# Shaping a minibinder against ribonuclease VapC

A glutamate stood out at this site on ribonuclease VapC from a Dehalococcoidia bacterium: a charged side chain between a proline-rich loop and a helix face made largely of glycine and alanine. The binder was an 82-residue helical miniprotein. All structures were computed, and every shift in binding was a prediction, not a measurement.

Target sequence: MKYLLDTVTLSDPFAPRPNEGVAAWVASQPDDLLCTSVICLGEIRRGLAALGPGSKRSRIERWLADATAGLLEMPILPLTIEVAERWGSMIGLLERTGRRPQLIDSLIAATALVHGLTVVTRNTRDFESCGVVTLNPWT

Starting binder: SEDEKEKERIYRDSLKFMESEIRKFLDENNNGKNPEDVERFFHSMKKFILIVFGASGLFSEEELEEIFQEFLRRFERIKGER

Backbone model:
């Protein structure tokens, strides 16, 4: 594993304007280099719940469950004890300097740090204080 | 229908994108002379088709396979023109 996809990268195929270049980048990666976080799955589920019942929600649920499962069947990394401890240490150090990263981003970053992964994201600035390597496939 | 118009738009726009990827691959990979490079490219483009066309929810599995076959035909045509 080398790349941890953040929520925006993982969900781009069902964005209002999907980015074909991002899809091509994901598609070009060896199958065993990609993963995501359980937090990213939770964020997608939160967005689905907020949509309410309808064809858009059903389409996204099918995509997550079925059509690309074999192709995008990447590991989903849990929030382990080691991740939680790394996250706590990271936040405590940042608080000493007055830095306050968003909770979700900091959990993703801590996961990436524990596993030595690059966070694949459109929003590299959201990860700047977390000390994680980022890659922006939109560029 | 609206669904058919949307399918045609996705098909047209994404096949144009795939042609640009074919040209890029051929330019960067010795005109596809290494069979292993070509196989990796075809695998990657099959994944691209599943991501882009599959996520729309408008294409059957049979239609996705037909799109991949059309990609293969365009690959051979573009390679032959070079």
């Amino acid at each position: 594993m080398k790349y941890l996809l953040d929520t925006v990268t993982l969900s781009d195929p069902f964005a209002p304007r999907p980015n074909e270049g991002v899809a091509a980048w994901v598609a070009s990666q060896p199958d065993d280099l990609l993963c995501t976080s359980v937090i990213c799955l939770g964020e997608i589920r939160r967005g689905l719940a907020a949509l309410g019942p309808g064809s858009k929600r059903s389409r996204i649920e099918r995509w997550l469950a079925d059509a690309t499962a074999g192709l995008l069947e990447m590991p989903i990394l849990p929030l382990t004890i080691e991740v939680a401890e790394r996250w706590g240490s990271m936040i405590g150090l940042l608080e000493r300097t007055g830095r306050r990263p968003q909770l979700i981003d900091s959990l993703i970053a801590a996961t990436a740090l524990v596993h030595g992964l690059t966070v694949v994201t459109r929003n590299t600035r959201d990860f700047e204080s977390c000390g994680v390597v980022t890659l922006n496939p939109w560029t | 229908s609206e669904d058919e118009k949307e399918k045609e738009r996705i098909y047209r726009d994404s096949l144009k994108f795939m042609e640009s990827e074919i040209r890029k691959f051929l330019d960067e990979n010795n005109n596809g002379k290494n069979p292993e490079d070509v196989e990796r490219f075809f695998h990657s483009m099959k994944k691209f088709i599943l991501i882009v066309f599959g996520a729309s929810g408008l294409f059957s599995e049979e239609e996705l396979e037909e799109i991949f076959q059309e990609f293969l035909r365009r690959f051979e045509r573009i390679k032959g023109e070079r």

In the starting model, binder helix 1 met that glutamate, target E20, through S14 and F17. On binder helix 2, F48 lay against target E20, A23 and A24, K47 formed a salt bridge with target D31, and I51 and A55 touched target P13. Each trial made one substitution in the template, meaning the best design up to that point.

## 1. Binder position 48

With F to Y at position 48, the modelled interface deteriorated. The helix 2 phenylalanine had rested on target E20, A23 and A24, whereas tyrosine kept only the alanines. Binder S14 also lost its hydrogen bond to target E20, suggesting that the added hydroxyl unsettled the fit around the glutamate.

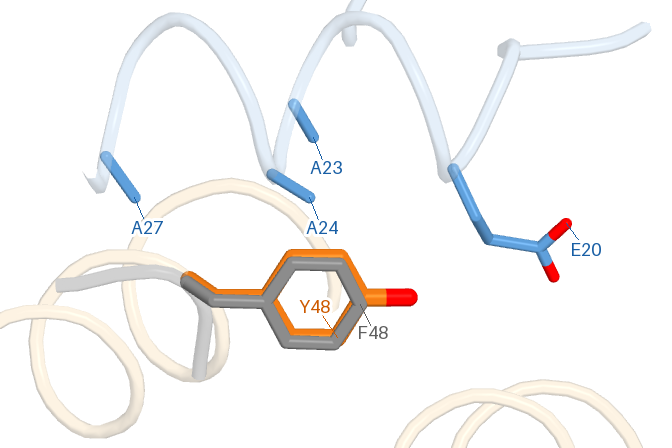
F to Y at position 48, with the old side chain gray, the new one orange, and target E20, A23, A24 and A27 blue. Dashes in these pictures mark polar contacts in a single prediction; a bond that most other predictions lack is treated as absent in the text.

## 2. Binder position 52

V to I at position 52 gave a better predicted binder and became the template. Valine, on helix 2, had only grazed target A23, while isoleucine packed against both A23 and E20. Its extra carbon probably filled a gap. Binder I51 also reached target A23, and binder S44 gained hydrogen bonds to the backbone of target A27 and S28.

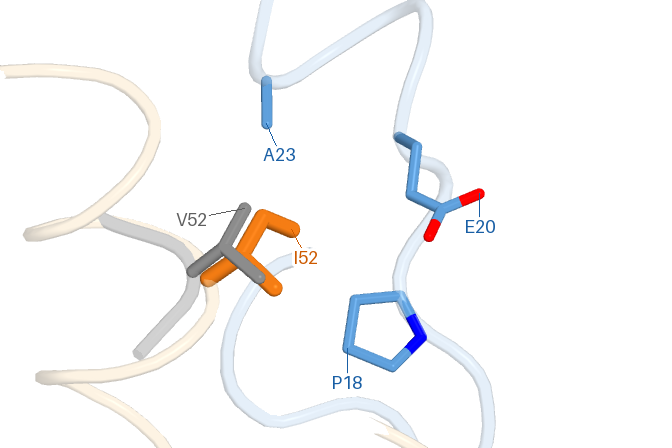
V to I at position 52, beside target P18, E20 and A23.

## 3. Binder position 6

E to V at position 6 underperformed in silico. The helix 1 glutamate had brushed target P16, and valine found no lasting contact. Binder R9 gained a hydrogen bond to that proline's backbone, but binder S14 lost its hydrogen bonds to target E20. That distant loss may have mattered more than anything local.

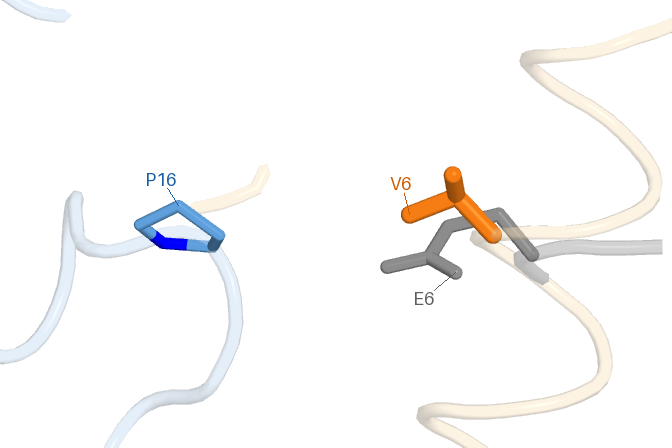
E to V at position 6, near target P16.

## 4. Binder position 44

Predicted binding was improved by S to F at position 44, which was carried forward. On helix 2, serine's hydrogen bonds to the backbone of target A27 and S28 gave way to a ring lying across A24, A27 and S28. Such small side chains leave a shallow surface that a flat ring probably covers well.

Contacts shifted elsewhere too. Binder D3 engaged target S55 and R59, and binder I10 settled on target P18. Meanwhile binder I51 left target P13, and backbone hydrogen bonds from binder S14 to target E20 and binder A55 to target R59 disappeared.

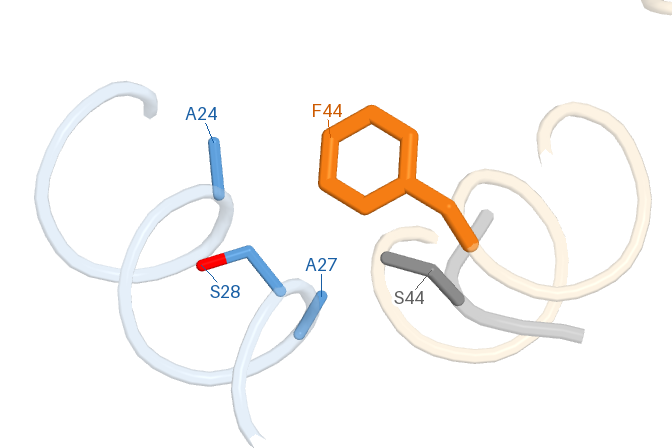
S to F at position 44, with target A24, A27 and S28.

## 5. Binder position 52

The reversal, I to V at position 52, scored far below the template. Isoleucine had by now spanned target P18, E20 and A23, but valine again just skimmed A23. Despite some new packing on helix 2, binder D3, I10 and D13 lost interactions with target S55, P18 and R17, respectively. The longer side chain seemed to help seat helix 1 as well.

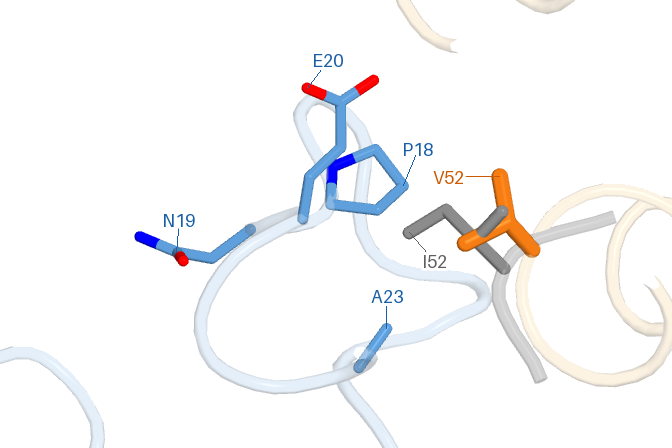
I to V at position 52, among target P18, N19, E20 and A23.

## 6. Binder position 51

I to D at position 51 made a much poorer predicted binder. Isoleucine, on helix 2, had covered target A23, V26 and A27, and with aspartate the complex could not be modelled reliably. A carboxylate on this nonpolar patch would probably have to shed water without gaining a charged partner.

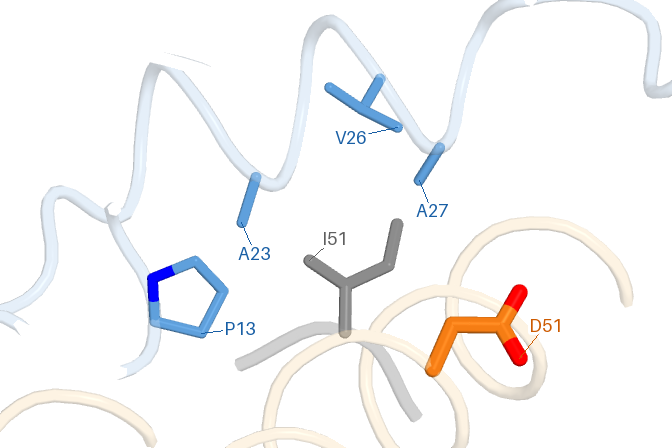
I to D at position 51, with the variant overlaid on the earlier design's pose beside target P13, A23, V26 and A27.

## 7. Binder position 17

F to W at position 17 scored below the template. The helix 1 phenylalanine had lain over target E20, G21 and A24, and tryptophan retained E20 and A24 but missed G21. Glycine lets a ring approach the backbone closely, and the larger indole apparently sat less snugly there.

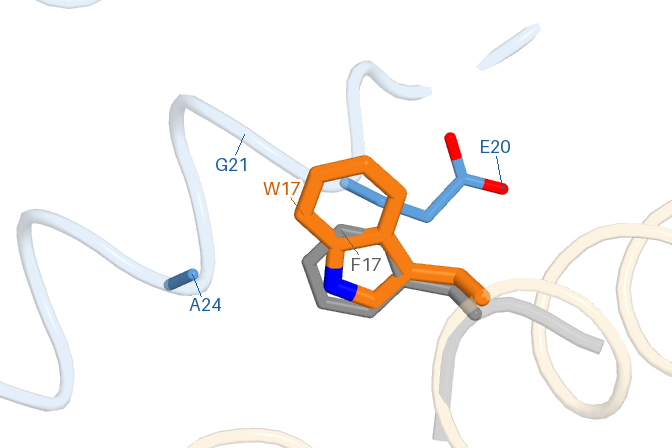
F to W at position 17, over target E20, G21 and A24.

## 8. Binder position 17

After F to A at position 17, the modelled interface deteriorated sharply. Alanine still touched target E20 but left G21 and A24 behind. Binder F48 also came off target E20, and binder I10 off target P18, so the ring may have supported the surrounding packing as well as its own.

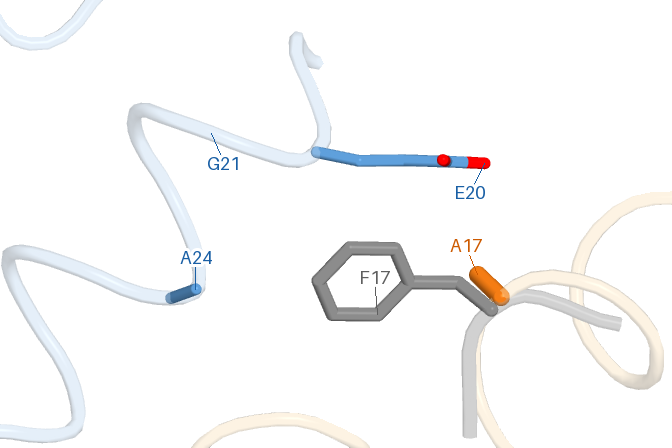
F to A at position 17, facing target E20, G21 and A24.

## 9. Binder position 13

Predicted binding was greatly reduced by D to E at position 13. Both acids formed a salt bridge from helix 1 to target R17, and both sat near the negative charge of target E20. Binder I10 lost its hold on target P18, hinting that the longer side chain nudged the helix, but the contacts did not fully explain the drop.

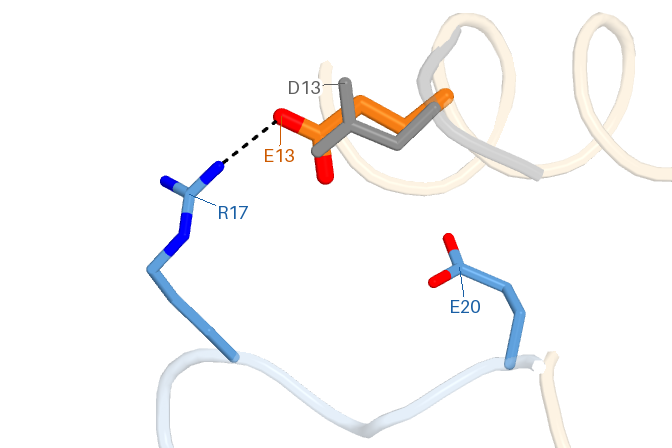
D to E at position 13, with target R17 and E20.

## 10. Binder position 48

F to L at position 48 underperformed badly in silico. Leucine kept target A23 and A24 and added A27 but, like tyrosine, gave up E20. Binder D3 lost its salt bridge to target R59, and binder I10 left target P18. Hydrophobicity alone appeared insufficient without phenylalanine's fit against the glutamate.

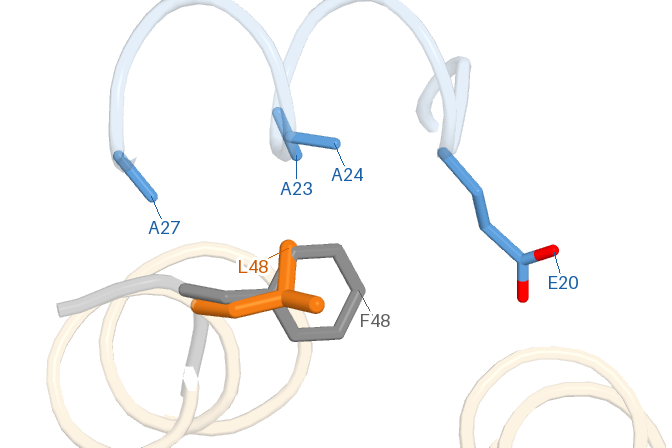
F to L at position 48, alongside target E20, A23, A24 and A27.

## 11. Binder position 17

V in place of F at position 17 scored well below the template. Where the ring had covered target E20, G21 and A24, valine made only glancing contact with E20. As with alanine, binder I10 and F48 lost their packing on target P18 and E20, respectively. A short, branched side chain probably could not supply the same flat surface.

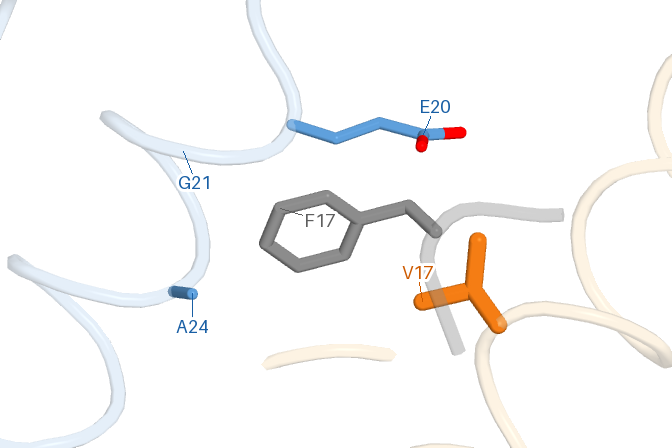
F to V at position 17, opposite target E20, G21 and A24.

## 12. Binder position 56

S to N at position 56 outperformed the template in silico and replaced it. This residue lay in the loop after helix 2, and its backbone hydrogen-bonded to target R59 both before and after, so the contacts did not account for the gain. Asparagine readily adopts turn conformations and may have suited the loop's shape.

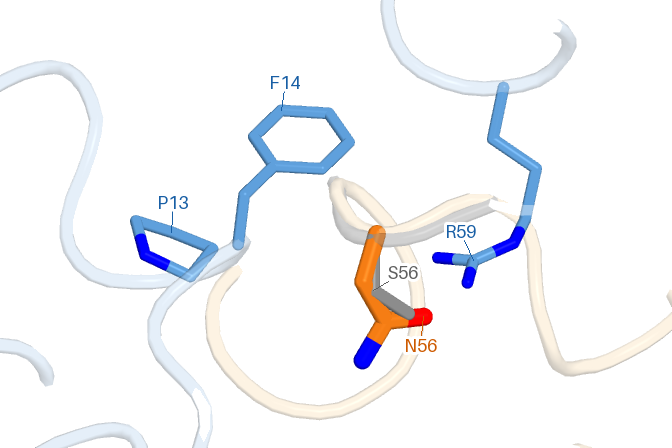
S to N at position 56, near target P13, F14 and R59.

## 13. Binder position 58

The modelled interface deteriorated markedly with L to P at position 58. Both loop residues packed against target R59, but with proline, binder S14 lost its hydrogen bond to target E20, while binder I52 and A55 left target P18 and P13, respectively. Proline restricts the backbone and may have reshaped the loop enough to disturb these contacts.

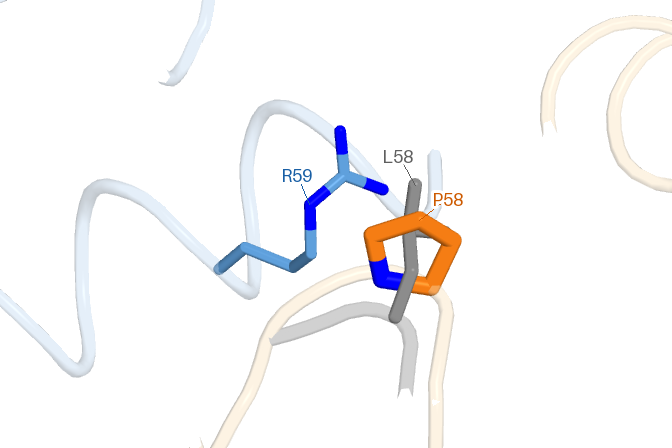
L to P at position 58, next to target R59.

## 14. Binder position 10

I to K at position 10 produced a far poorer predicted binder. Lysine still reached from helix 1 to target P18, as isoleucine had, though binder D3 lost its hydrogen bond to target S55. The contacts explained little, but a flexible, charged side chain was plausibly a worse partner for proline's nonpolar ring.

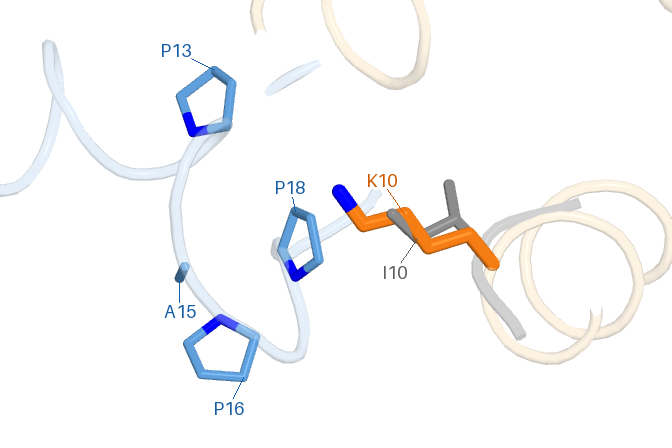
I to K at position 10, with target P13, A15, P16 and P18.

## 15. Binder position 58

With L to Y at position 58, predicted binding was reduced. Tyrosine preserved leucine's packing on target R59 and even added a hydrogen bond to it. The contacts offered no reason for the decline, although a hydrogen bond that merely replaces one to water often gains little.

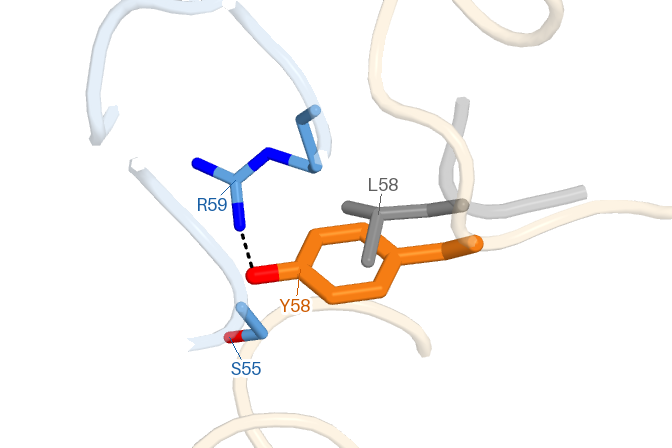
L to Y at position 58, by target S55 and R59.

## 16. Binder position 56

N to H at position 56 scored far below the template. Asparagine's backbone hydrogen bond to target R59 vanished, and histidine only brushed target P13, F14, A15 and P18. The bulkier ring may have displaced the binder's loop without finding a firm seat.

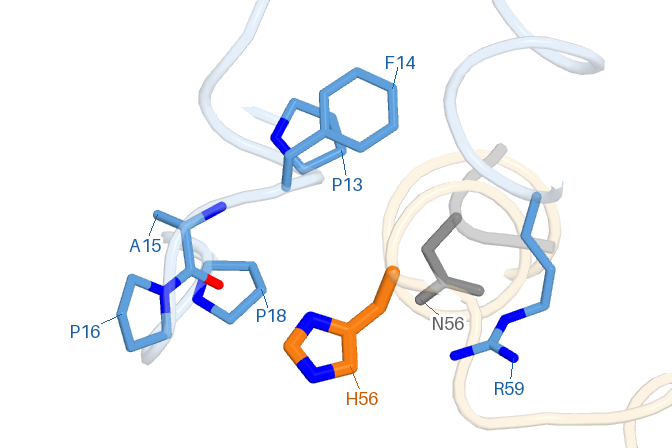
N to H at position 56, among target P13, F14, A15, P16, P18 and R59.

## 17. Binder position 14

Predicted binding was sharply reduced by S to L at position 14. The helix 1 serine had hydrogen-bonded to target E20, and the leucine variant yielded no dependable model of the complex. Leucine's side chain cannot make that bond and probably crowded the carboxylate too.

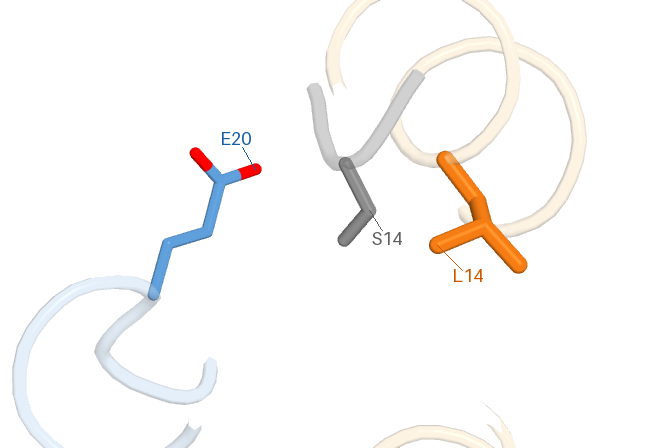
S to L at position 14, beside target E20.

## 18. Binder position 17

F to L at position 17 underperformed by a wide margin in silico. Phenylalanine had covered target E20, G21 and A24, but with leucine the binder's placement was too uncertain to read contacts from. Together with alanine, valine and tryptophan, this suggested a need for an aromatic ring of phenylalanine's size.

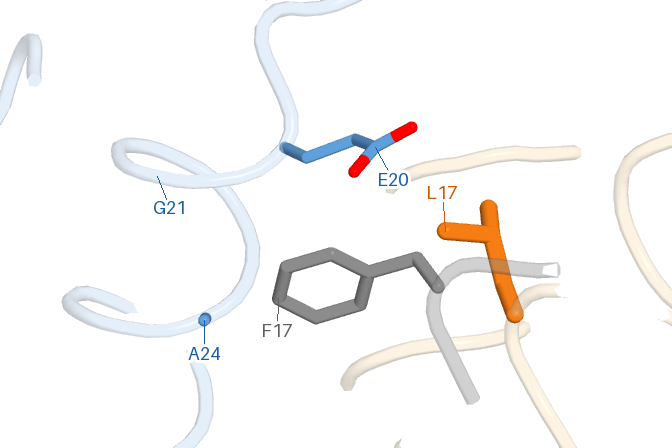
F to L at position 17, with target E20, G21 and A24.

## 19. Binder position 56

N to W at position 56 was a much poorer predicted binder. Tryptophan kept the backbone hydrogen bond to target R59 and added packing on target S11, P13, F14, R59, I60 and W63. The contacts alone did not explain this outcome. Since histidine also fared badly, a ring here may have strained the loop or crowded the target.

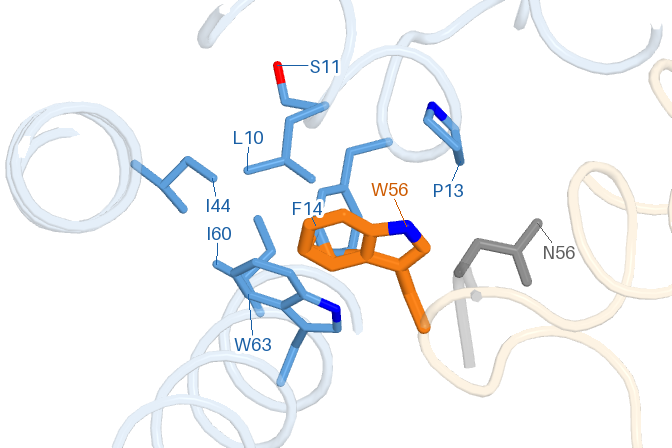
N to W at position 56, amid target L10, S11, P13, F14, I44, I60 and W63.

## The resulting design

The best design came from trial 12 and carried V to I at position 52, S to F at position 44 and S to N at position 56. It scored far above the starting binder, and its interface was predicted with confidence.

Final binder: SEDEKEKERIYRDSLKFMESEIRKFLDENNNGKNPEDVERFFHFMKKFILIIFGANGLFSEEELEEIFQEFLRRFERIKGER

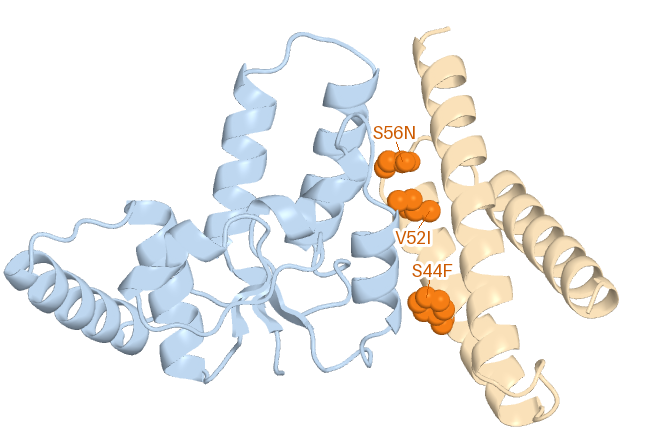
The final complex, with the target pale blue, the binder pale orange, and side chains that differ from the start as orange spheres.

## What this target wants

The predictions favored close nonpolar coverage of the target helix from E20 to S28. That meant phenylalanine at binder positions 17, 44 and 48, and isoleucine at 51 and 52. Binder I10 extended this coverage to target P18.

Among polar residues, they favored binder S14 hydrogen-bonding to target E20 and binder D13 pairing with target R17. Binder E6 and K47 formed salt bridges with target R59 and D31, respectively, in the final model, though K47 was never varied. In the binder's loop, N56 and L58 were the preferred neighbors for target R59.

The computed results argued against charge at binder positions 10 and 51, valine at 6 or 52, a longer acid at 13, leucine at 14, rings at 56, and proline or tyrosine at 58. Every replacement tried for binder F17 or F48 also fared worse. Throughout, a close fit appeared to matter more than simply adding contacts.